# Fitting a minibinder to ParE, mutation by mutation

The surface this binder covers on ParE, a plasmid stabilization system protein from Hyphomicrobiales, runs from a loop, across several strands rich in nonpolar side chains, to a helix. Charged residues line its edges. The 91-residue minibinder meets it with helices 1 and 3.

Target sequence: MAVTVVYKRAAEAEITDIVEYHEAQRPGVGVAFLDELRRIEAHLQQNPALYHEVMPGIRRAPLRRFPYGVFYLIENGQVVVLACFHLRRAPRPHMELKAR

Starting binder: MNDRKRSFFELFRKAIDKYRKFLRNGGSEEDLKEFMKLANEFMKRVAFAFSFGDDDDDDDDDEDEMEEMMFFAMYMLFDVMEDAKRKKKKR

In silico complex, binder last:
């Protein structure tokens, strides 16, 4: 059964800002961003656990063509989108993780 | 494993659990207070750790993960505060 995807106001505001920024730079880019969000929503409606956790209880769905991630949690049978912000591009290698 | 990193993860997980309870229960005042306590404690610990972290912080993945946890703790804090403001406005 499909689950409901709800956005917190901060996430909605961030998405709006991203769309407006890109449309001001080049018409159509903000629409492309929204199209990717719709694809992520459809995936989440079918399988909320599709994307793995990046922090305890928080999952990240990366956009393919844009350097943003949709960050969400699952509660009350709903996908609750907390944030949509820019991903870090170059995570540092860290050898200490192996030493554990 | 870094004991300090594990401590931050454990505190963050507790804060997330309380935030999820806040969502589950429709934003009760008790759940808000419990979440605020843990989130504020987490933010204080991160701020303290950053105050002692000087140079040579460019090659430690632990700092990046703490920074992300800090951002999400801030997001959840703002959300519960916004919810409380909205409820006050309607009273």
């Amino acid at each position: 059964m499909a689950v409901t995807v709800v956005y917190k106001r901060a996430a909605e505001a961030e998405i709006t800002d991203i769309v407006e920024y890109h449309e001001a730079q080049r018409p159509g880019v903000g629409v492309a961003f929204l199209d990717e969000l719709r694809r992520i929503e459809a995936h989440l409606q079918q399988n909320p656990a599709l994307y793995h956790e990046v922090m305890p209880g928080i999952r990240r769905a990366p956009l393919r063509r844009f350097p943003y991630g949709v960050f969400y949690l699952i509660e009350n049978g709903q996908v609750v989108v907390l944030a949509c912000f820019h991903l870090r591009r170059a995570p540092r290698p860290h050898m200490e993780l192996k030493a554990r | 494993m870094n004991d300090r990193k594990r401590s931050f993860f454990e505190l963050f997980r507790k804060a997330i659990d309380k935030y999820r309870k806040f969502l589950r229960n429709g934003g009760s005042e008790e759940d808000l207070k419990e979440f605020m306590k843990l989130a504020n404690e987490f933010m204080k610990r991160v701020a303290f750790a950053f105050s002692f972290g000087d140079d040579d912080d460019d090659d430690d993945d632990d700092e990046d993960e703490m920074e992300e946890m800090m951002f999400f703790a801030m997001y959840m804090l703002f959300d519960v505060m916004e919810d409380a403001k909205r409820k006050k406005k309607k009273r």

All structures and outcomes here are computed predictions, and none has been tested experimentally. Each variant is made from the best design so far, called the baseline, and compared with it. Mutations are always in the binder.

## 1. R24D

Q: What does reversing a charge on helix 1 with R24D do?

A: It ranks far worse, and the baseline stands. Binder R24 touches target N76 and forms a salt bridge with target E75. The variant cannot be placed reliably on ParE, so its contacts are unknown, but aspartate probably replaces attraction to E75 with repulsion.

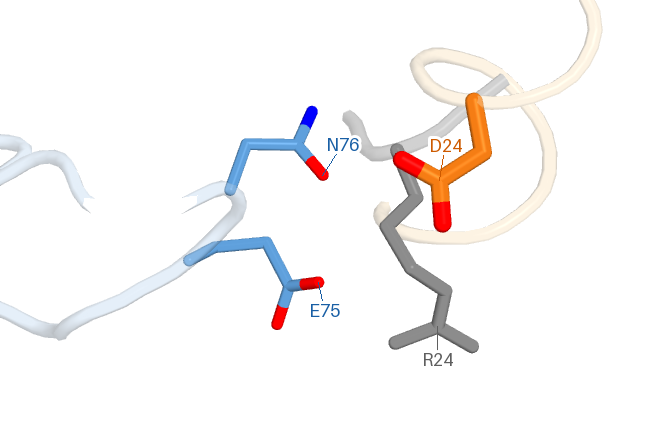
R24D overlaid on the baseline pose near target E75 and N76, with the old side chain gray, the new one orange and target residues blue. Here and below, any dashes link polar atoms that lie close in one sampled model; the text follows the consensus of the predictions, so the two can differ.

## 2. M1L/F9M

Q: How do the nonpolar swaps M1L/F9M fare?

A: They are predicted to be neutral and are not kept. Binder position 1, in a loop, makes no lasting contact either way. On helix 1, methionine meets target P56 as phenylalanine does. The binder shifts, bringing its Y75 against target F85, without apparent benefit.

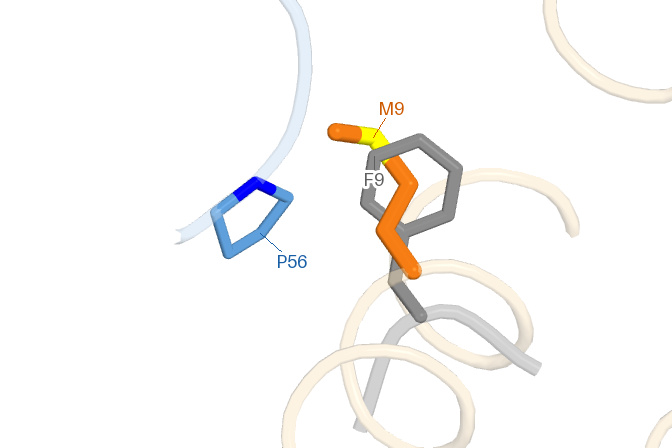
F9M beside target P56.

## 3. F72I

Q: What happens when F72I replaces an aromatic ring on helix 3?

A: The variant ranks better and becomes the baseline. Isoleucine keeps the ring's contacts with target M55, F71 and F85 but loses I58. Elsewhere, binder E68 gains a salt bridge to target R60, binder E67 reaches target R88, and binder Y75 trades its hydrogen bond to target E14 for contact with F85. The smaller side chain may let the helix settle more comfortably.

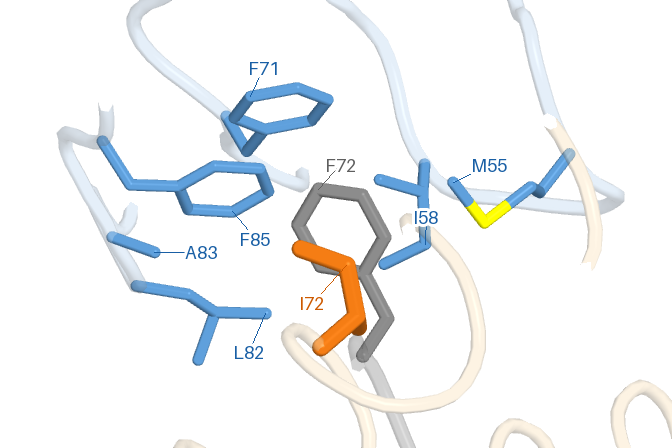
F72I among target M55, I58, F71 and F85.

## 4. D64Q

Q: Does removing a charge from helix 3 with D64Q matter?

A: The ranking hardly moves, so D64 stays. Its salt bridge with target R89 gives way to a glutamine that only grazes target R88 and R89, suggesting that this charge pair contributes little.

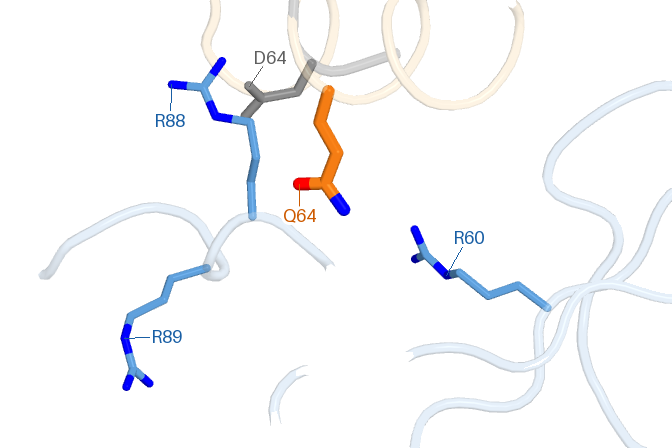
D64Q near target R60, R88 and R89.

## 5. F12I/I16E/E82Q

Q: What comes of changing both contact helices with F12I/I16E/E82Q?

A: The combination is predicted to be strongly deleterious and is dropped. In the baseline, binder F12 and I16 rest against target M55 and I58 respectively, while binder E82 pairs with target R9. No dependable arrangement emerges for the variant. A glutamate facing nonpolar I58 is a plausible cause, though any of the mutations could contribute.

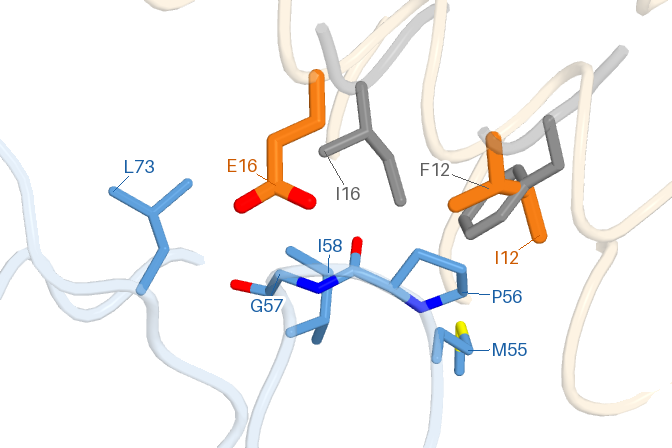
I16E and F12I superimposed on the baseline pose, with target M55, P56 and I58.

## 6. I16A/Y19D/M76L

Q: How does the binder respond to I16A/Y19D/M76L?

A: It ranks much worse, leaving the baseline unchanged. Binder I16 covers target I58, binder Y19 covers target L73 and L82, and binder M76 reaches L82 from helix 3. The variant's placement is uncertain. Shrinking this cover and adding a charge probably suits the nonpolar patch poorly, but the effects cannot be separated.

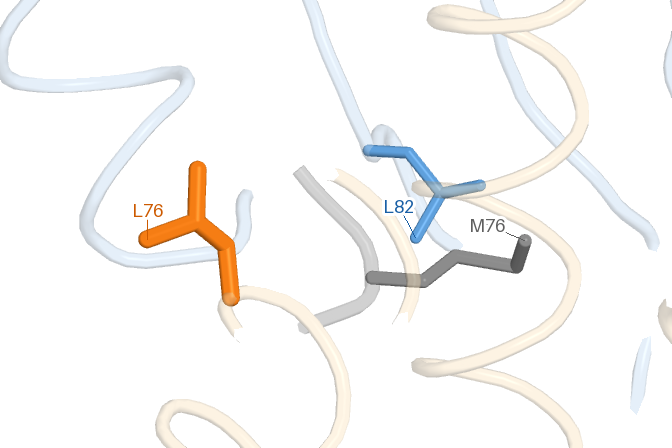
M76L overlaid on the baseline pose beside target L82.

## 7. E65L/Y75N

Q: What is the effect of E65L/Y75N on helix 3?

A: The pair is predicted to strengthen binding, and both mutations are carried forward. Binder E65 has no stable partner, whereas leucine reaches target M55. Binder Y75 lies against target A10, A83 and F85; asparagine keeps A10 and hydrogen-bonds to target E14 and the backbone of L82. Binder L23 also gains contact with target E75 and a backbone hydrogen bond to N76. The gain could come from added nonpolar contact, a well-placed amide or both.

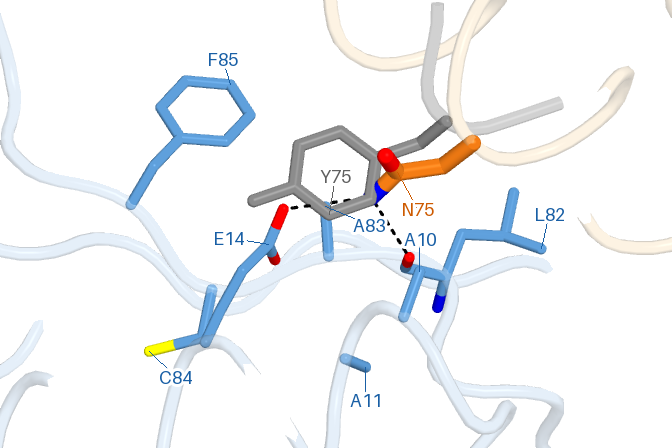
Y75N with target A10, E14, L82, A83 and F85.

## 8. F71V/D83E

Q: Where does F71V/D83E, also on helix 3, rank?

A: About level with the baseline, which is retained. Valine touches target F85 as binder F71 does, so the ring seems dispensable here. Neither acid at binder position 83 engages ParE consistently.

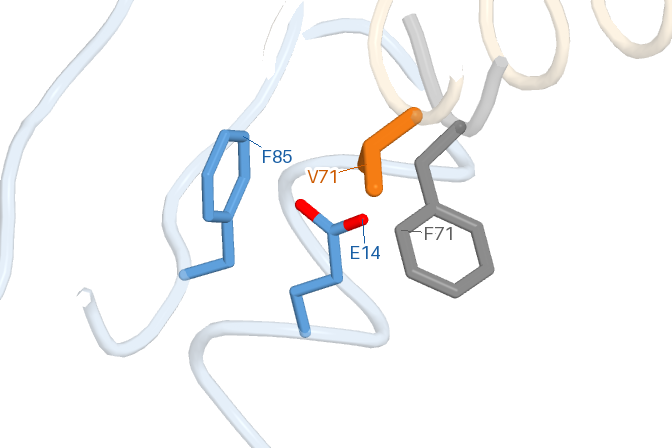
Binder mutation F71V near target E14 and F85.

## 9. I16L/E68D

Q: Do the conservative swaps I16L/E68D make a difference?

A: They are predicted to be neutral and are set aside. Leucine keeps the contact with target I58 and adds G57. The shorter acid at binder position 68 stays against target F85, leaves target F71 and moves its salt bridge from target R60 to R88. One arginine may substitute for the other.

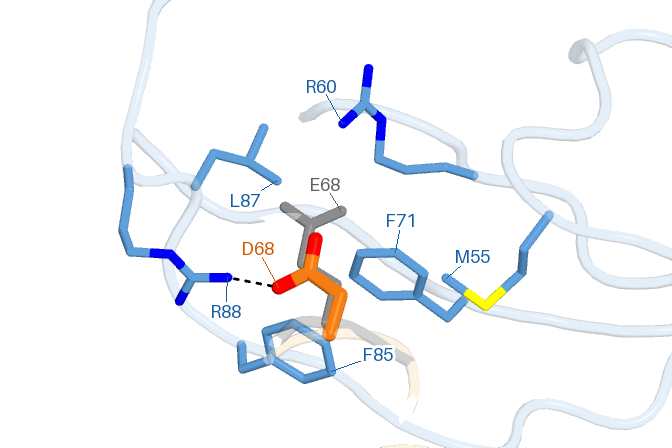
E68D among target R60, F71, F85 and R88.

## 10. D64Q/E67K

Q: What if D64Q/E67K makes helix 3 less acidic?

A: Predicted binding is about the same, and neither mutation is adopted. The salt bridges from binder D64 to target R89 and binder E67 to target R88 disappear. Glutamine leans on R88, while lysine finds no regular partner. These bridges may be worth little because water competes for exposed charges.

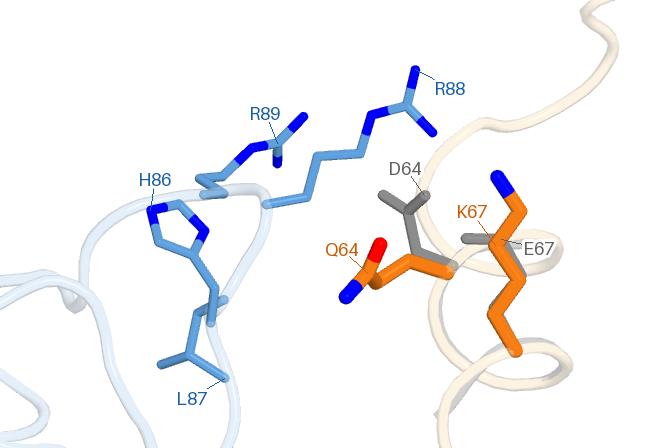
D64Q and E67K beside target R88 and R89.

## 11. D61A/M69Q/I72L

Q: How does D61A/M69Q/I72L, all on helix 3, compare?

A: It is predicted to weaken binding greatly and is discarded. Binder M69 rests on target M55, but glutamine only brushes V54 and M55. Leucine at 72 keeps target M55, F71 and F85 but loses I58, which isoleucine reaches in this baseline. Position 61 has no lasting contact either way. The binder shifts, and its L65 also leaves M55. Poorer coverage of that methionine is a reasonable explanation, though no mutation is isolated.

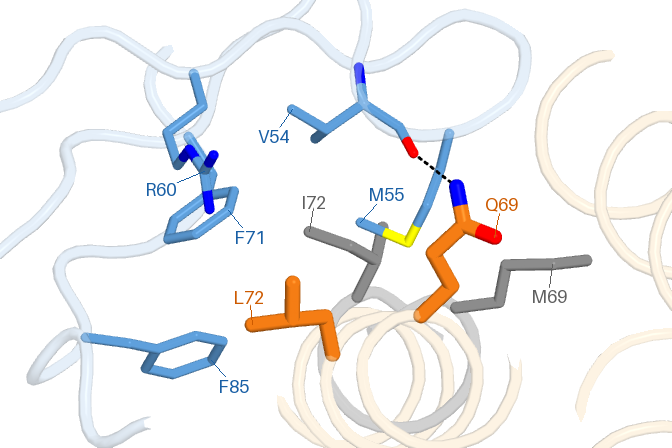
I72L and M69Q near target V54, M55, F71 and F85, with the old binder superimposed on the new pose.

## 12. E68D/F78E

Q: What does E68D/F78E do?

A: The variant ranks much like the baseline and is not kept. Aspartate again switches its salt bridge from target R60 to R88. Farther along helix 3, binder F78 sits against target A10, which glutamate scarcely reaches, so that contact appears to matter little.

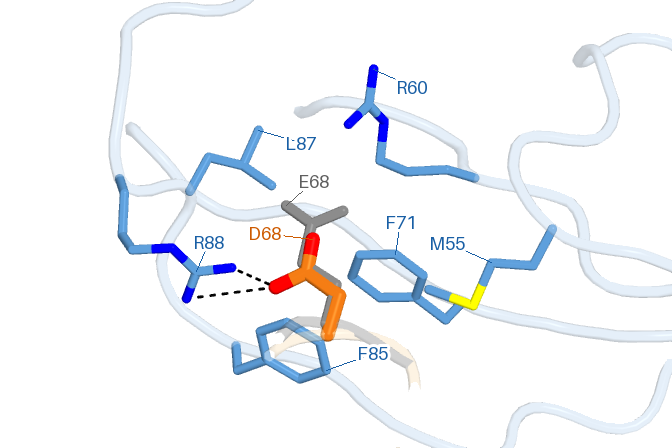
E68D with target M55, R60, F85 and R88.

## 13. F9L

Q: How does F9L fare on its own?

A: It is predicted to be neutral, so the baseline holds. Leucine sits against target P56, which phenylalanine only skims in this baseline, while binder E82 loses its salt bridge to target R9. As with methionine earlier, position 9 seems tolerant of different nonpolar shapes.

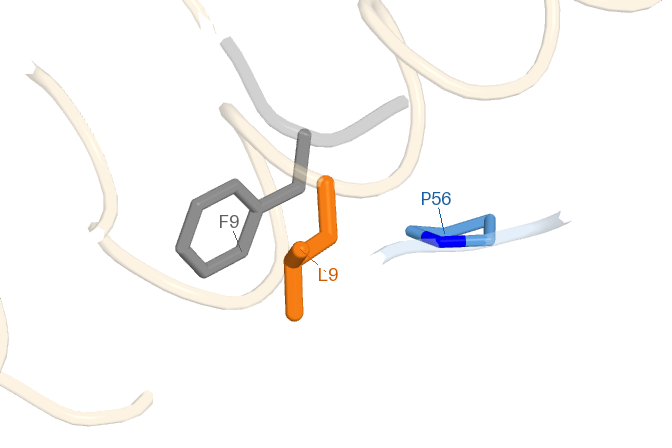
F9L beside target P56.

## 14. R86E

Q: What follows from the helix 3 charge reversal R86E?

A: The ranking is essentially unchanged, and R86 stays. Binder R86 lies near the like charge of target R9, and glutamate turns that into a salt bridge. Binder E82 loses some contact with R9, but the contacts do not clearly explain the lack of gain.

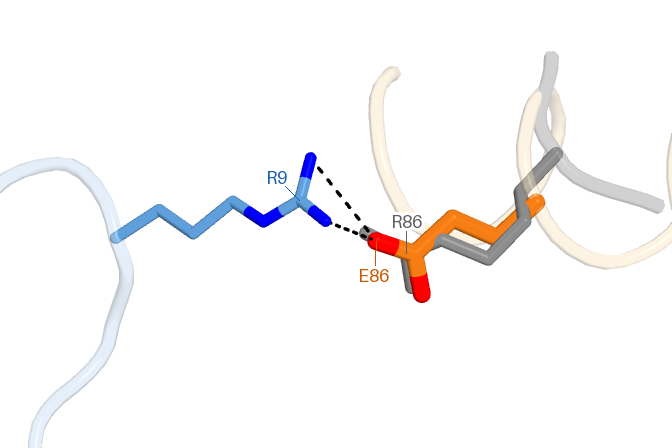
R86E beside target R9.

## 15. F9L/I16V/D64Q

Q: What happens with F9L/I16V/D64Q together?

A: The set is predicted to be beneficial and becomes the baseline. Binder L9 makes fuller contact with target P56, and binder V16 touches target G57 as well as I58. Binder Q64 lies against target R88, giving up the bridge to R89, and binder R20 gains contact with target L73. F9L and D64Q are each neutral alone, which hints at a role for valine, but the gain may need the combination.

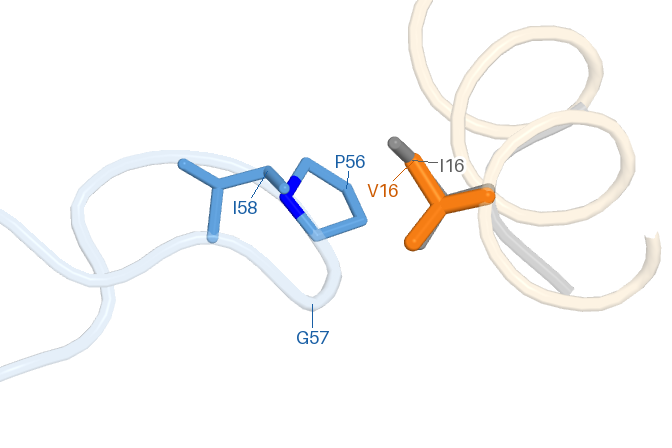
I16V with target P56, G57 and I58.

## 16. V16D/L23V/D59L

Q: Where does V16D/L23V/D59L land?

A: It ranks far worse, and the baseline is kept. Before mutation, binder V16 meets target G57 and I58, binder L23 on the same helix meets target E75 and V80, and binder loop residue D59 grazes target K98. The variant has no trustworthy placement. An acid at position 16 is again a suspect, since burying a charge is costly, though the other mutations may share the blame.

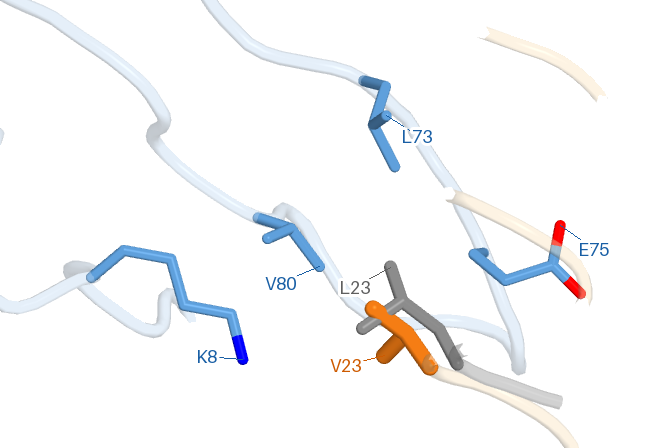
L23V overlaid on the baseline pose near target L73, E75 and V80.

## What ParE wants from a binder

The best design is variant 15, which carries F9L/I16V/D64Q/E65L/F72I/Y75N relative to the start. It ranks far better than the starting binder, and its interface is predicted with confidence.

Final sequence: MNDRKRSFLELFRKAVDKYRKFLRNGGSEEDLKEFMKLANEFMKRVAFAFSFGDDDDDDDDDEQLMEEMMFIAMNMLFDVMEDAKRKKKKR

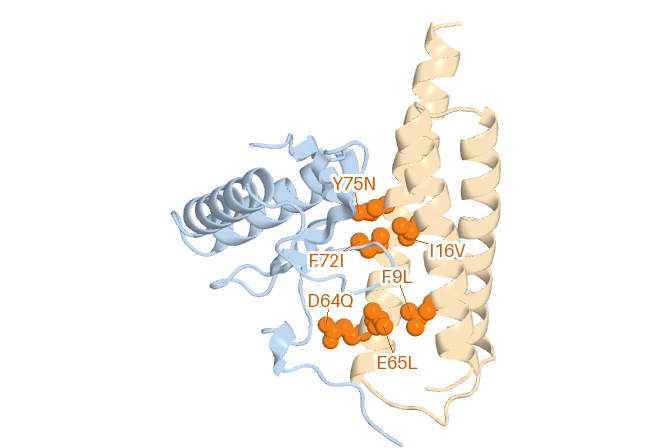
The final complex, with ParE pale blue, the binder pale orange and side chains that differ from the start as orange spheres.

The predictions favor nonpolar cover over target M55, I58, F71 and F85. Binder F12, V16, L65, M69 and I72 supply it, with isoleucine preferred to phenylalanine at 72. Binder Y19 and M76 extend the cover to target L82.

Among polar contacts, they favor arginine at binder position 24, which joins binder R20 opposite target E75. Asparagine at 75, adopted together with L65, adds hydrogen bonds to target E14 and the L82 backbone. Charges at binder positions 64, 67 and 86 look flexible, as does the choice of nonpolar residue at 9.

The clearest thing to avoid is aspartate at binder position 24. On the less direct evidence of combined mutations, the predictions also disfavor acids at 16 or 19 and changes that uncover target M55.